Mutating a nanobody against heme oxygenase

The target is a staphylobilin-producing heme oxygenase: MYIVHSTFVVPPEKAEEVIGIYHNRSKLVDKAQGFQRFLLLQNEKKQGELTVFMEWDSKEDFIRWVSSDEYKQIHDLEKKYPDKELAAIIPTITKFKVVAN

The starting binder is a nanobody (VHH): QVQLVESGGGLVQPGGSLRLSCAASGSISNIELMGWYRQAPGKQRELVAHISIYGYTNYADSVKGRFTISRDNAKNTVYLQMNSLKPEDTAVYYCNEGEFVIRPFGSPPGIRSISWGQGTQVTVSS

The predicted pose of the binder on its target:
Amino acid sequence: MYIVHSTFVVPPEKAEEVIGIYHNRSKLVDKAQGFQRFLLLQNEKKQGELTVFMEWDSKEDFIRWVSSDEYKQIHDLEKKYPDKELAAIIPTITKFKVVAN
Amino acid sequence: QVQLVESGGGLVQPGGSLRLSCAASGSISNIELMGWYRQAPGKQRELVAHISIYGYTNYADSVKGRFTISRDNAKNTVYLQMNSLKPEDTAVYYCNEGEFVIRPFGSPPGIRSISWGQGTQVTVSS
Repeated sequence: MYIVHSTFVVPPEKAEEVIGIYHNRSKLVDKAQGFQRFLLLQNEKKQGELTVFMEWDSKEDFIRWVSSDEYKQIHDLEKKYPDKELAAIIPTITKFKVVAN
Repeated sequence: QVQLVESGGGLVQPGGSLRLSCAASGSISNIELMGWYRQAPGKQRELVAHISIYGYTNYADSVKGRFTISRDNAKNTVYLQMNSLKPEDTAVYYCNEGEFVIRPFGSPPGIRSISWGQGTQVTVSS
């Protein structure tokens, strides 16, 4: 089991807009081999801090997906997003193997 | 830190072949992605090819069918076989260590560059 976090901070007044974008996210990753779960998480004490949570059966399944044309298609669509302040945000990426459950 | 050492550049005639090598050393246990970028005079650096630790490859459209990226895990070395070379392939070729990233918005590809080699010159000329 392999978990990836992508944590980014948006202006708090834009948090609802970003949450809405993820409610309407493309479901292409849901069909990927070894995909288990996608969540968007909000820090209860820092409303602008959001985390994309992804769970995979293995690291290879994650790498296969991020190497795929389907993944590139998702990024190409998101690159056209008109809010340049949001588009410039650089996330913190953390990758975990699961060592207990 | 990962150190990257390129070799194999040189002068070749159009239609010729070259093989570039990039040896990785140092903190190599967590390398996800290695690849080749090139920069021609007066142009921006562009992706040529990359290969993941599981062997998944990606190529620029301009080199598909002519270039092949491969890796030798025992030597921690990545190769770029360049066939049917053209004058427009003339550039400095850079080895790169990268990682896949998940971005909520913005720049493709979802790759962050970590380390660069110093580059090797490839010149295709009569």

The binder's CDR3 lies against a largely hydrophobic site that includes target F8, V18, I21, Y22, M54, F62 and Y71. CDR1 and CDR2 meet the target helix bearing K59, E60, I63 and R64, while binder E32 and E99 form salt bridges with target K95. Numbering is sequential along each chain, with no antibody scheme.

All structures and outcomes here are computed rather than measured. Each design is made from, and compared with, the best so far, called the parent.

1. Do Y54W and G106Q together reduce the binder's affinity? Prediction: Yes, affinity seems to fall sharply. In the parent, binder Y54 rests against target K59, E60 and I63, while binder G106 grazes target E78, K79 and A87. The variant cannot be placed reliably. Added bulk at either position could be responsible.

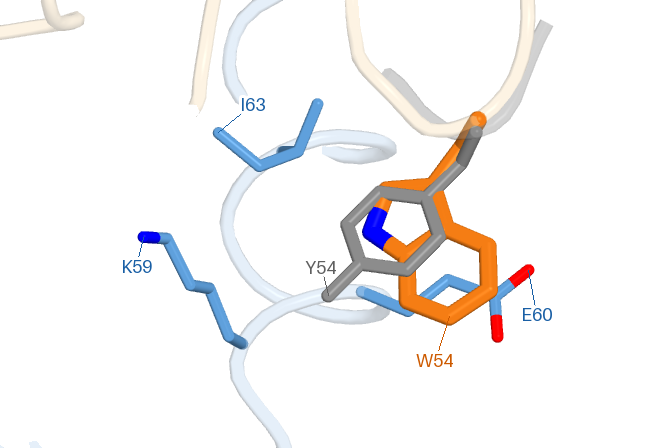
Y54W beside target K59, E60 and I63, with the old side chain gray, the new one orange and target residues blue. Throughout, dashed lines are the polar contacts of just the one model drawn; a bond that most other predictions lack is treated as absent in the text.

2. Does the Y56F variant bind more tightly than the parent? Prediction: No, binding is essentially unchanged. Without its hydroxyl, this CDR2 ring loses a hydrogen bond to target R64, but it still lies against R64 and S67 and adds E60 and I63. The wider contact may offset the lost bond. The parent stays.

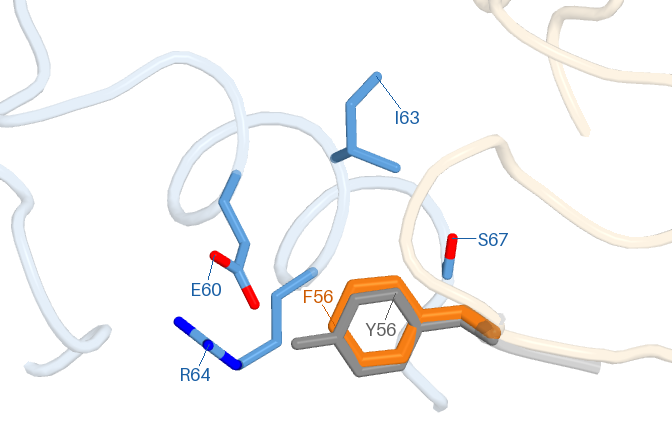
Y56F with target E60, I63, R64 and S67.

3. Would G106Y make a stronger or a weaker candidate? Prediction: Neither; it seems equivalent. The tyrosine leans on target E78, which the CDR3 glycine only brushes, and binder F105 gains contact with target Y22. There appears to be room for a ring but little reward, and it is not kept.

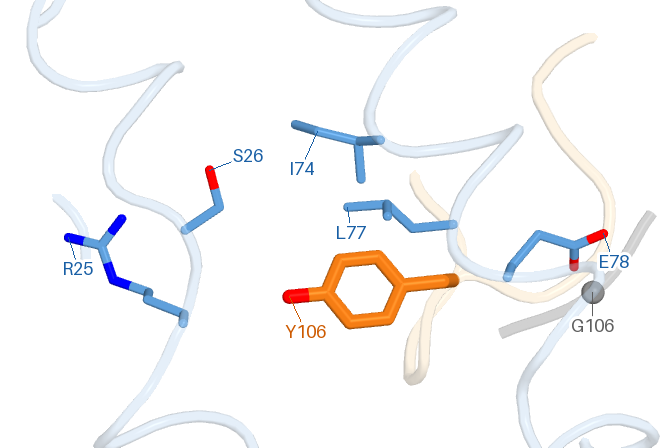
G106Y, with the old binder laid onto the new pose, near target R25, S26, I74, L77 and E78.

4. What are Y56F and I114Y together likely to do to binding? Prediction: Likely enhance it. Binder F56 makes the same trade as in design 2, so the gain points to I114Y, alone or in combination. Yet CDR3 position 114 has no lasting target contact before or after. A new hydrogen bond from the binder's G106 backbone to target H75 suggests an indirect effect on the loop. This design becomes the parent.

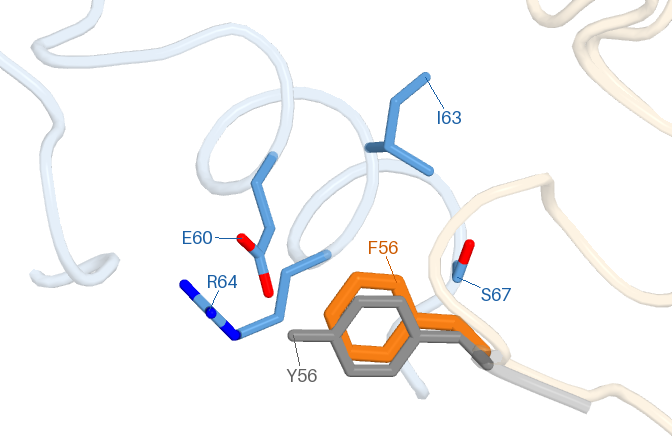
Y56F against target E60, I63, R64 and S67.

5. True or false: R103G strengthens binding. Prediction: True, binding improves. The CDR3 arginine only skims target Y71, H75 and I89 to P91, and the glycine only skims target S6, Y22 and E78. The gains lie nearby: binder I102 reaches target V4, binder P108 meets target I90, and binder S107 hydrogen-bonds to the backbone of target A87. Trading a long, charged side chain for a flexible glycine may let the loop settle. R103G is carried forward.

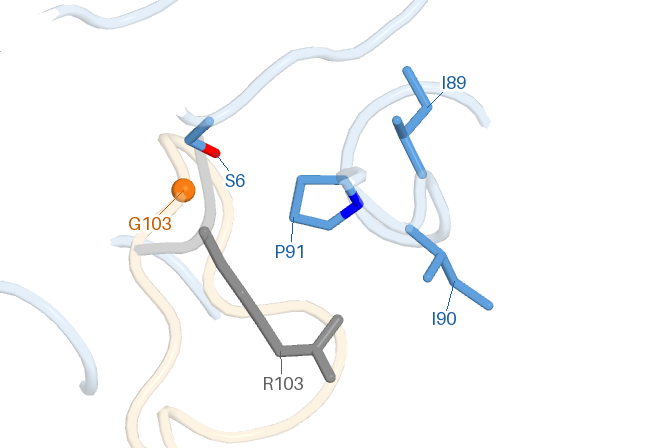
R103G with target S6, I89, I90 and P91.

6. Is P108K worth synthesizing for tighter binding? Prediction: Probably not; binding looks unchanged. The CDR3 proline's nonpolar contact with target I90 gives way to a hydrogen bond from the lysine's backbone to target H75. The exchange seems about even, and the parent stays.

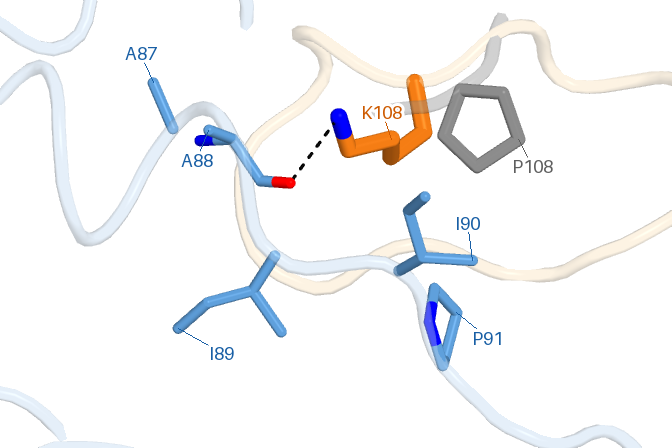
P108K beside target residues A87 to P91.

7. Do S52V and R112K together reduce affinity? Prediction: Yes, it seems to drop steeply. In the parent, S52 in CDR2 lightly touches target I63, and R112 in CDR3 hydrogen-bonds to the backbone of target P91. The variant has no trustworthy pose. A branched valine might crowd CDR2, or the shorter lysine might miss that bond, but this pair cannot separate the two.

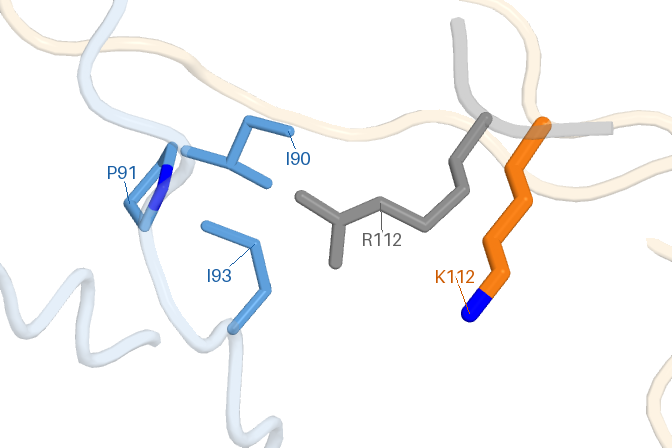
R112K with target I90, P91 and I93.

8. Does the variant with L33V and I102V bind more tightly than the parent? Prediction: No, binding is about the same. CDR1 position 33 makes no consistent contact either way. In CDR3, V102 retains the backbone hydrogen bond to target S6 and the contacts with target M54, F62 and Y71, but, being a carbon smaller, no longer nestles against V4 and S6. The contact of binder F56 with target S67 and the bond from binder S107 to target A87 also lapse. These losses seem tolerable, but neither mutation is kept.

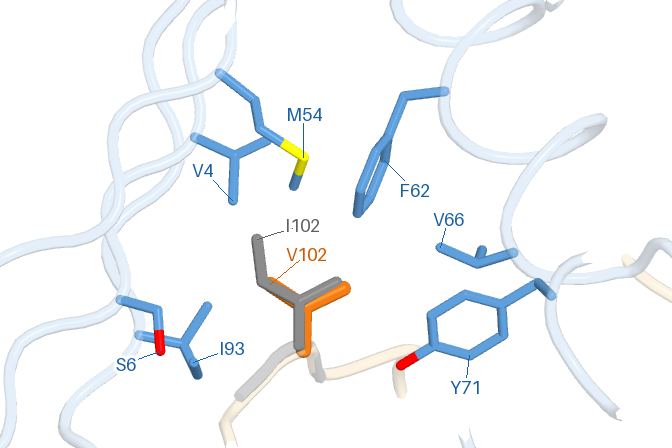
I102V among target V4, S6, M54, F62 and Y71.

9. Would F56D with F100L make a stronger or a weaker candidate? Prediction: Much weaker, it seems. Both parent rings cover target I63 and S67, with binder F100 also touching target V66 and bonding through its backbone to target K95. No dependable pose emerges for the variant. Aspartate near target E60 may be repelled, and leucine may cover the helix less well, though neither is tested alone.

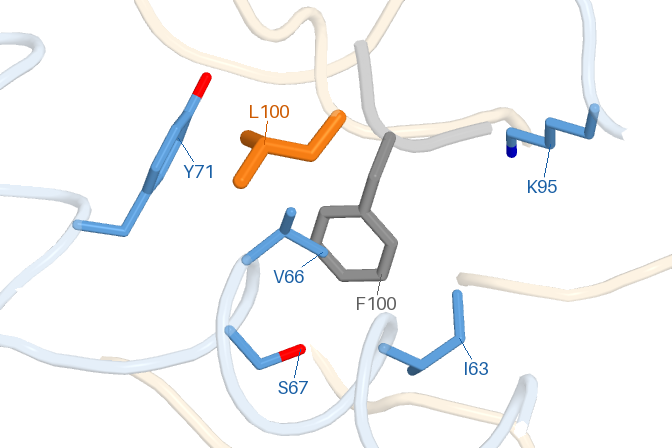
F100L with target I63, V66, S67, Y71 and K95.

10. What are I102V and P104A likely to do to binding? Prediction: Likely diminish it. Binder V102 holds only target M54 and F62, losing even the backbone bond to S6. Binder A104 keeps target F8 but exchanges Y22 for P91. CDR3 gains backbone bonds to target Y71 and Y22 while letting go of A87 and I90. Since I102V is tolerated in design 8, suspicion falls on losing the rigid proline, or on the combination.

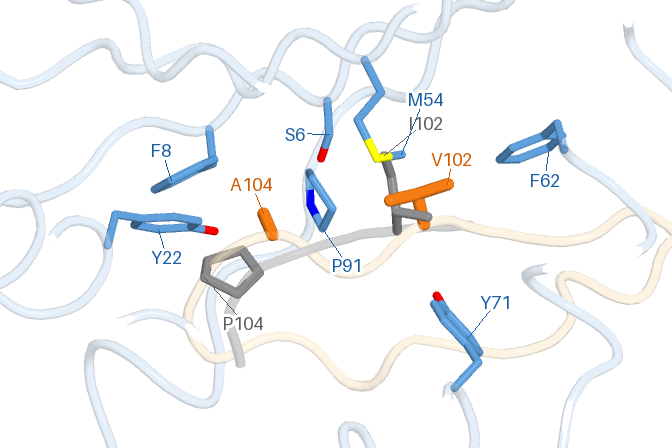
I102V and P104A with target S6, F8, Y22, M54, F62, Y71 and P91.

11. True or false: P104L strengthens binding. Prediction: False; binding gets weaker. Leucine keeps target F8, reaches L86 and makes a backbone hydrogen bond to Y22 in place of the proline's close fit there. However, binder I102 slips from target S6 and Y71, and binder F100 from target S67. Proline restricts its own backbone, which may be what holds these neighbours in position.

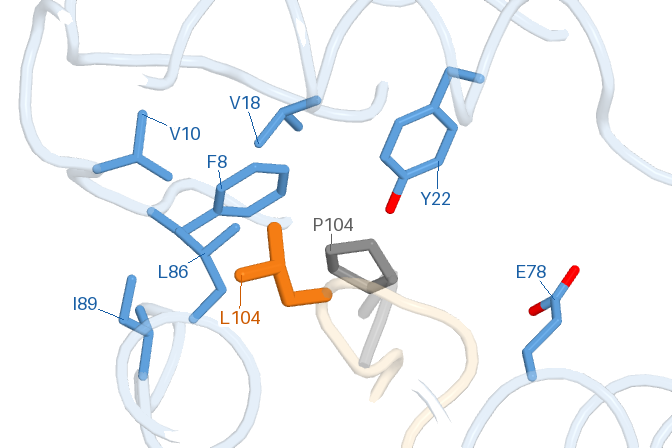
P104L among target F8, V18, Y22 and L86.

12. Is the variant with I53F and G103K worth synthesizing for tighter binding? Prediction: No, it probably binds worse. CDR2 position 53 has no stable contact in either form. Binder K103 lies against target P91, but CDR3 loses contacts with target S67, V4 and I90. The last two are those gained with R103G, so a long side chain here may undo that fit, although I53F could contribute.

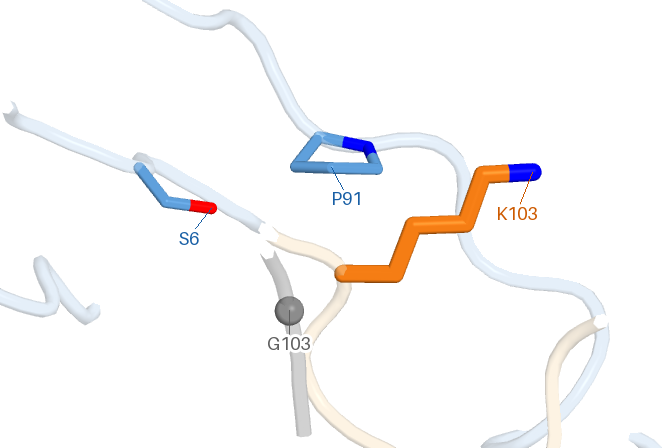
G103K with target S6 and P91.

13. Does R112K alone reduce affinity? Prediction: Yes, affinity seems to decrease. The hydrogen bond to the backbone of target P91 disappears, and lysine finds no regular partner. The charge is the same, so arginine's reach and hydrogen-bonding geometry probably matter. The loss is milder than in design 7, suggesting that S52V adds harm there.

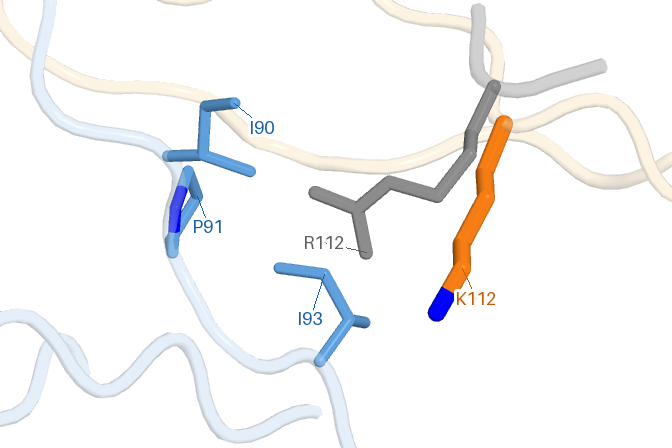
R112K beside target I90, P91 and I93.

14. Does the variant with P108K and P109D bind more tightly than the parent? Prediction: Yes, it binds more tightly. Binder position 108 leaves target I90 and merely brushes H75 and K79, while binder 109 grazes target H75 before and after. Binder S107 loses its bond to target A87. These contacts do not explain the gain. As P108K alone is neutral, P109D or the pairing appears responsible. This design becomes the parent.

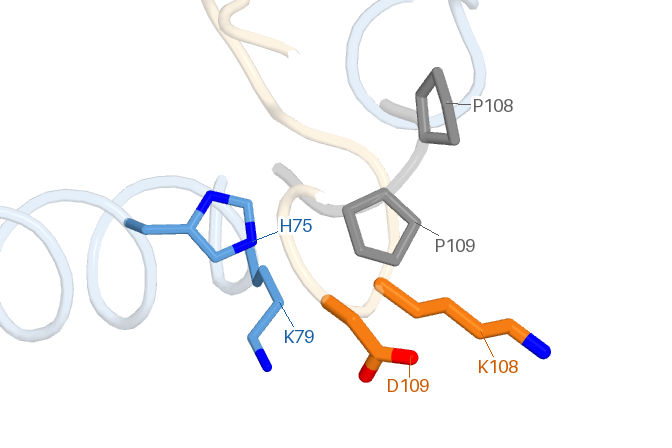
P108K and P109D, with the old binder laid onto the new pose, near target H75 and K79.

15. Would E32D with P104I make a stronger or a weaker candidate? Prediction: Weaker, it seems. In CDR1, D32 keeps the salt bridges to target K59 and K95. Binder I104 leaves target F8 and sits against I21, Y22 and E78. CDR3 gains hydrogen bonds to target Y22, H75 and I89, but binder F100 loses its bond to target K95, and binder F105 its contact with target I21. This fits a shaping role for the proline, though the shorter acid may share the blame.

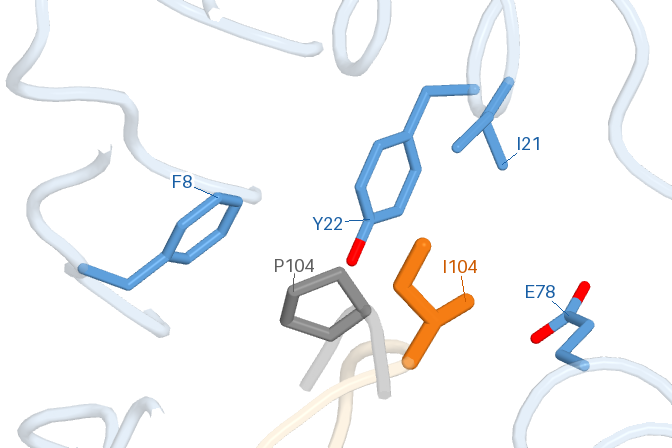
P104I with target F8, I21, Y22 and E78.

16. What is Y54G likely to do to binding? Prediction: Likely diminish it greatly. The CDR2 tyrosine spreads over target K59, E60 and I63, whereas glycine holds none of them. A flat ring can cover both an isoleucine and the nonpolar stems of charged residues, and losing that cover probably accounts for the drop.

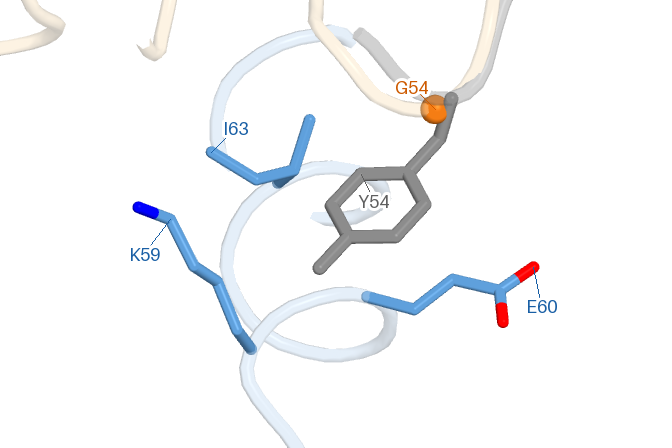
Y54G with target K59, E60 and I63.

17. True or false: I53W with D109L strengthens binding. Prediction: False; binding gets far weaker. Binder position 53 loses a faint touch on target K59, and binder 109 still just grazes target H75. Such small contact changes leave the result unexplained, and either mutation could be the cause.

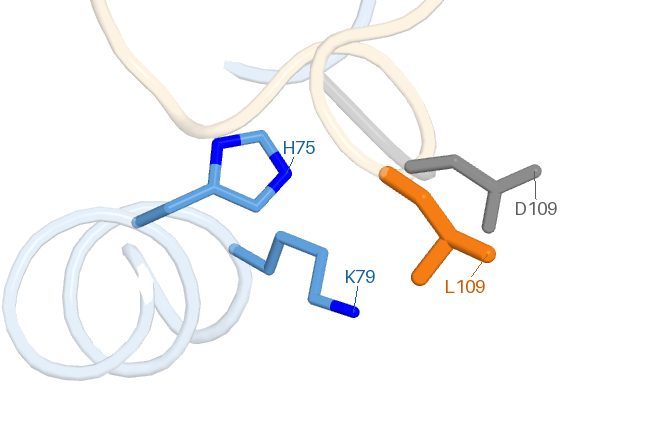
D109L near target H75 and K79.

18. Is G110D worth synthesizing for tighter binding? Prediction: No, it probably binds worse. The CDR3 glycine bonds through its backbone to target H75. Aspartate rests against H75, hydrogen-bonds to it and adds a salt bridge to target K79, while binder F105 loses target A87. The new polar contacts may not repay the cost of shedding water or giving up glycine's backbone freedom.

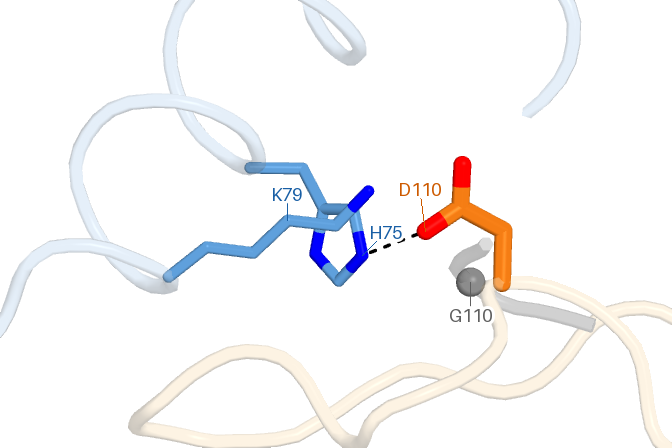
G110D with target H75 and K79.

19. Does Y54R reduce affinity? Prediction: Yes, it seems to fall a long way. The tyrosine covers target K59, E60 and I63, and the arginine variant has no reliable placement. Although arginine could in principle pair with target E60, it would also bring positive charge near K59 and lacks the aromatic ring that seems to suit this patch.

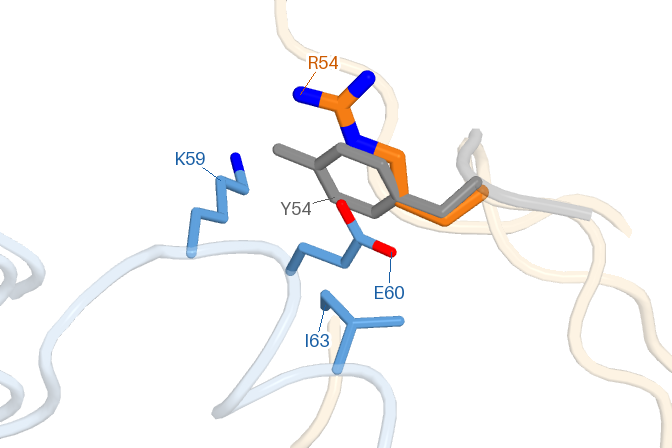
Y54R beside target K59, E60 and I63.

The best overall is design 14, carrying Y56F, R103G, P108K, P109D and I114Y. It is predicted to bind far better than the starting nanobody, with moderate confidence in the modelled interface.

Its sequence is: QVQLVESGGGLVQPGGSLRLSCAASGSISNIELMGWYRQAPGKQRELVAHISIYGFTNYADSVKGRFTISRDNAKNTVYLQMNSLKPEDTAVYYCNEGEFVIGPFGSKDGIRSYSWGQGTQVTVSS

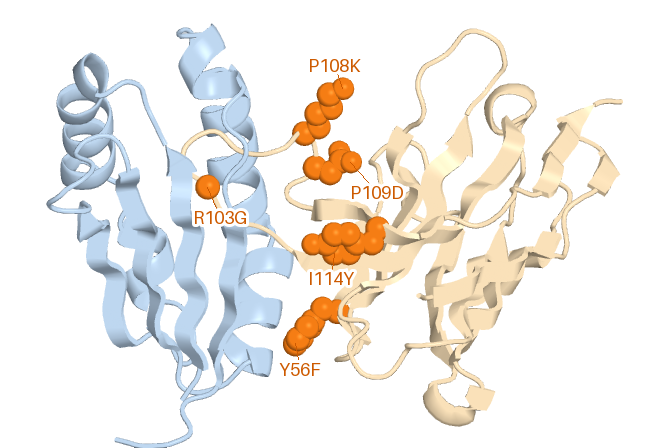
The whole final complex, with the target pale blue, the binder pale orange and side chains that differ from the start as orange spheres.

So what does this target want from a binder? Along the helix around target I63, the predictions favor aromatic rings: tyrosine at binder 54, phenylalanine or tyrosine at 56, and phenylalanine at 100. Acidic binder E32 and E99 meet target K95, with E32 also reaching K59. In the hydrophobic site, the favored CDR3 has isoleucine or valine at 102, glycine at 103 and proline at 104. Binder V101 and F105 add nonpolar contacts, though neither is varied. Further along the binder, the predictions favor K108 with D109, glycine at 110 beside target H75, arginine at 112 for the backbone of target P91, and tyrosine at 114.

They argue against replacing binder Y54, P104, G110 or R112, and, on the evidence of paired mutations, against removing the rings at 56 and 100 together or putting a bulky aromatic at 53. They also favor preserving the fit of the whole CDR3 loop over gaining one local contact at its expense.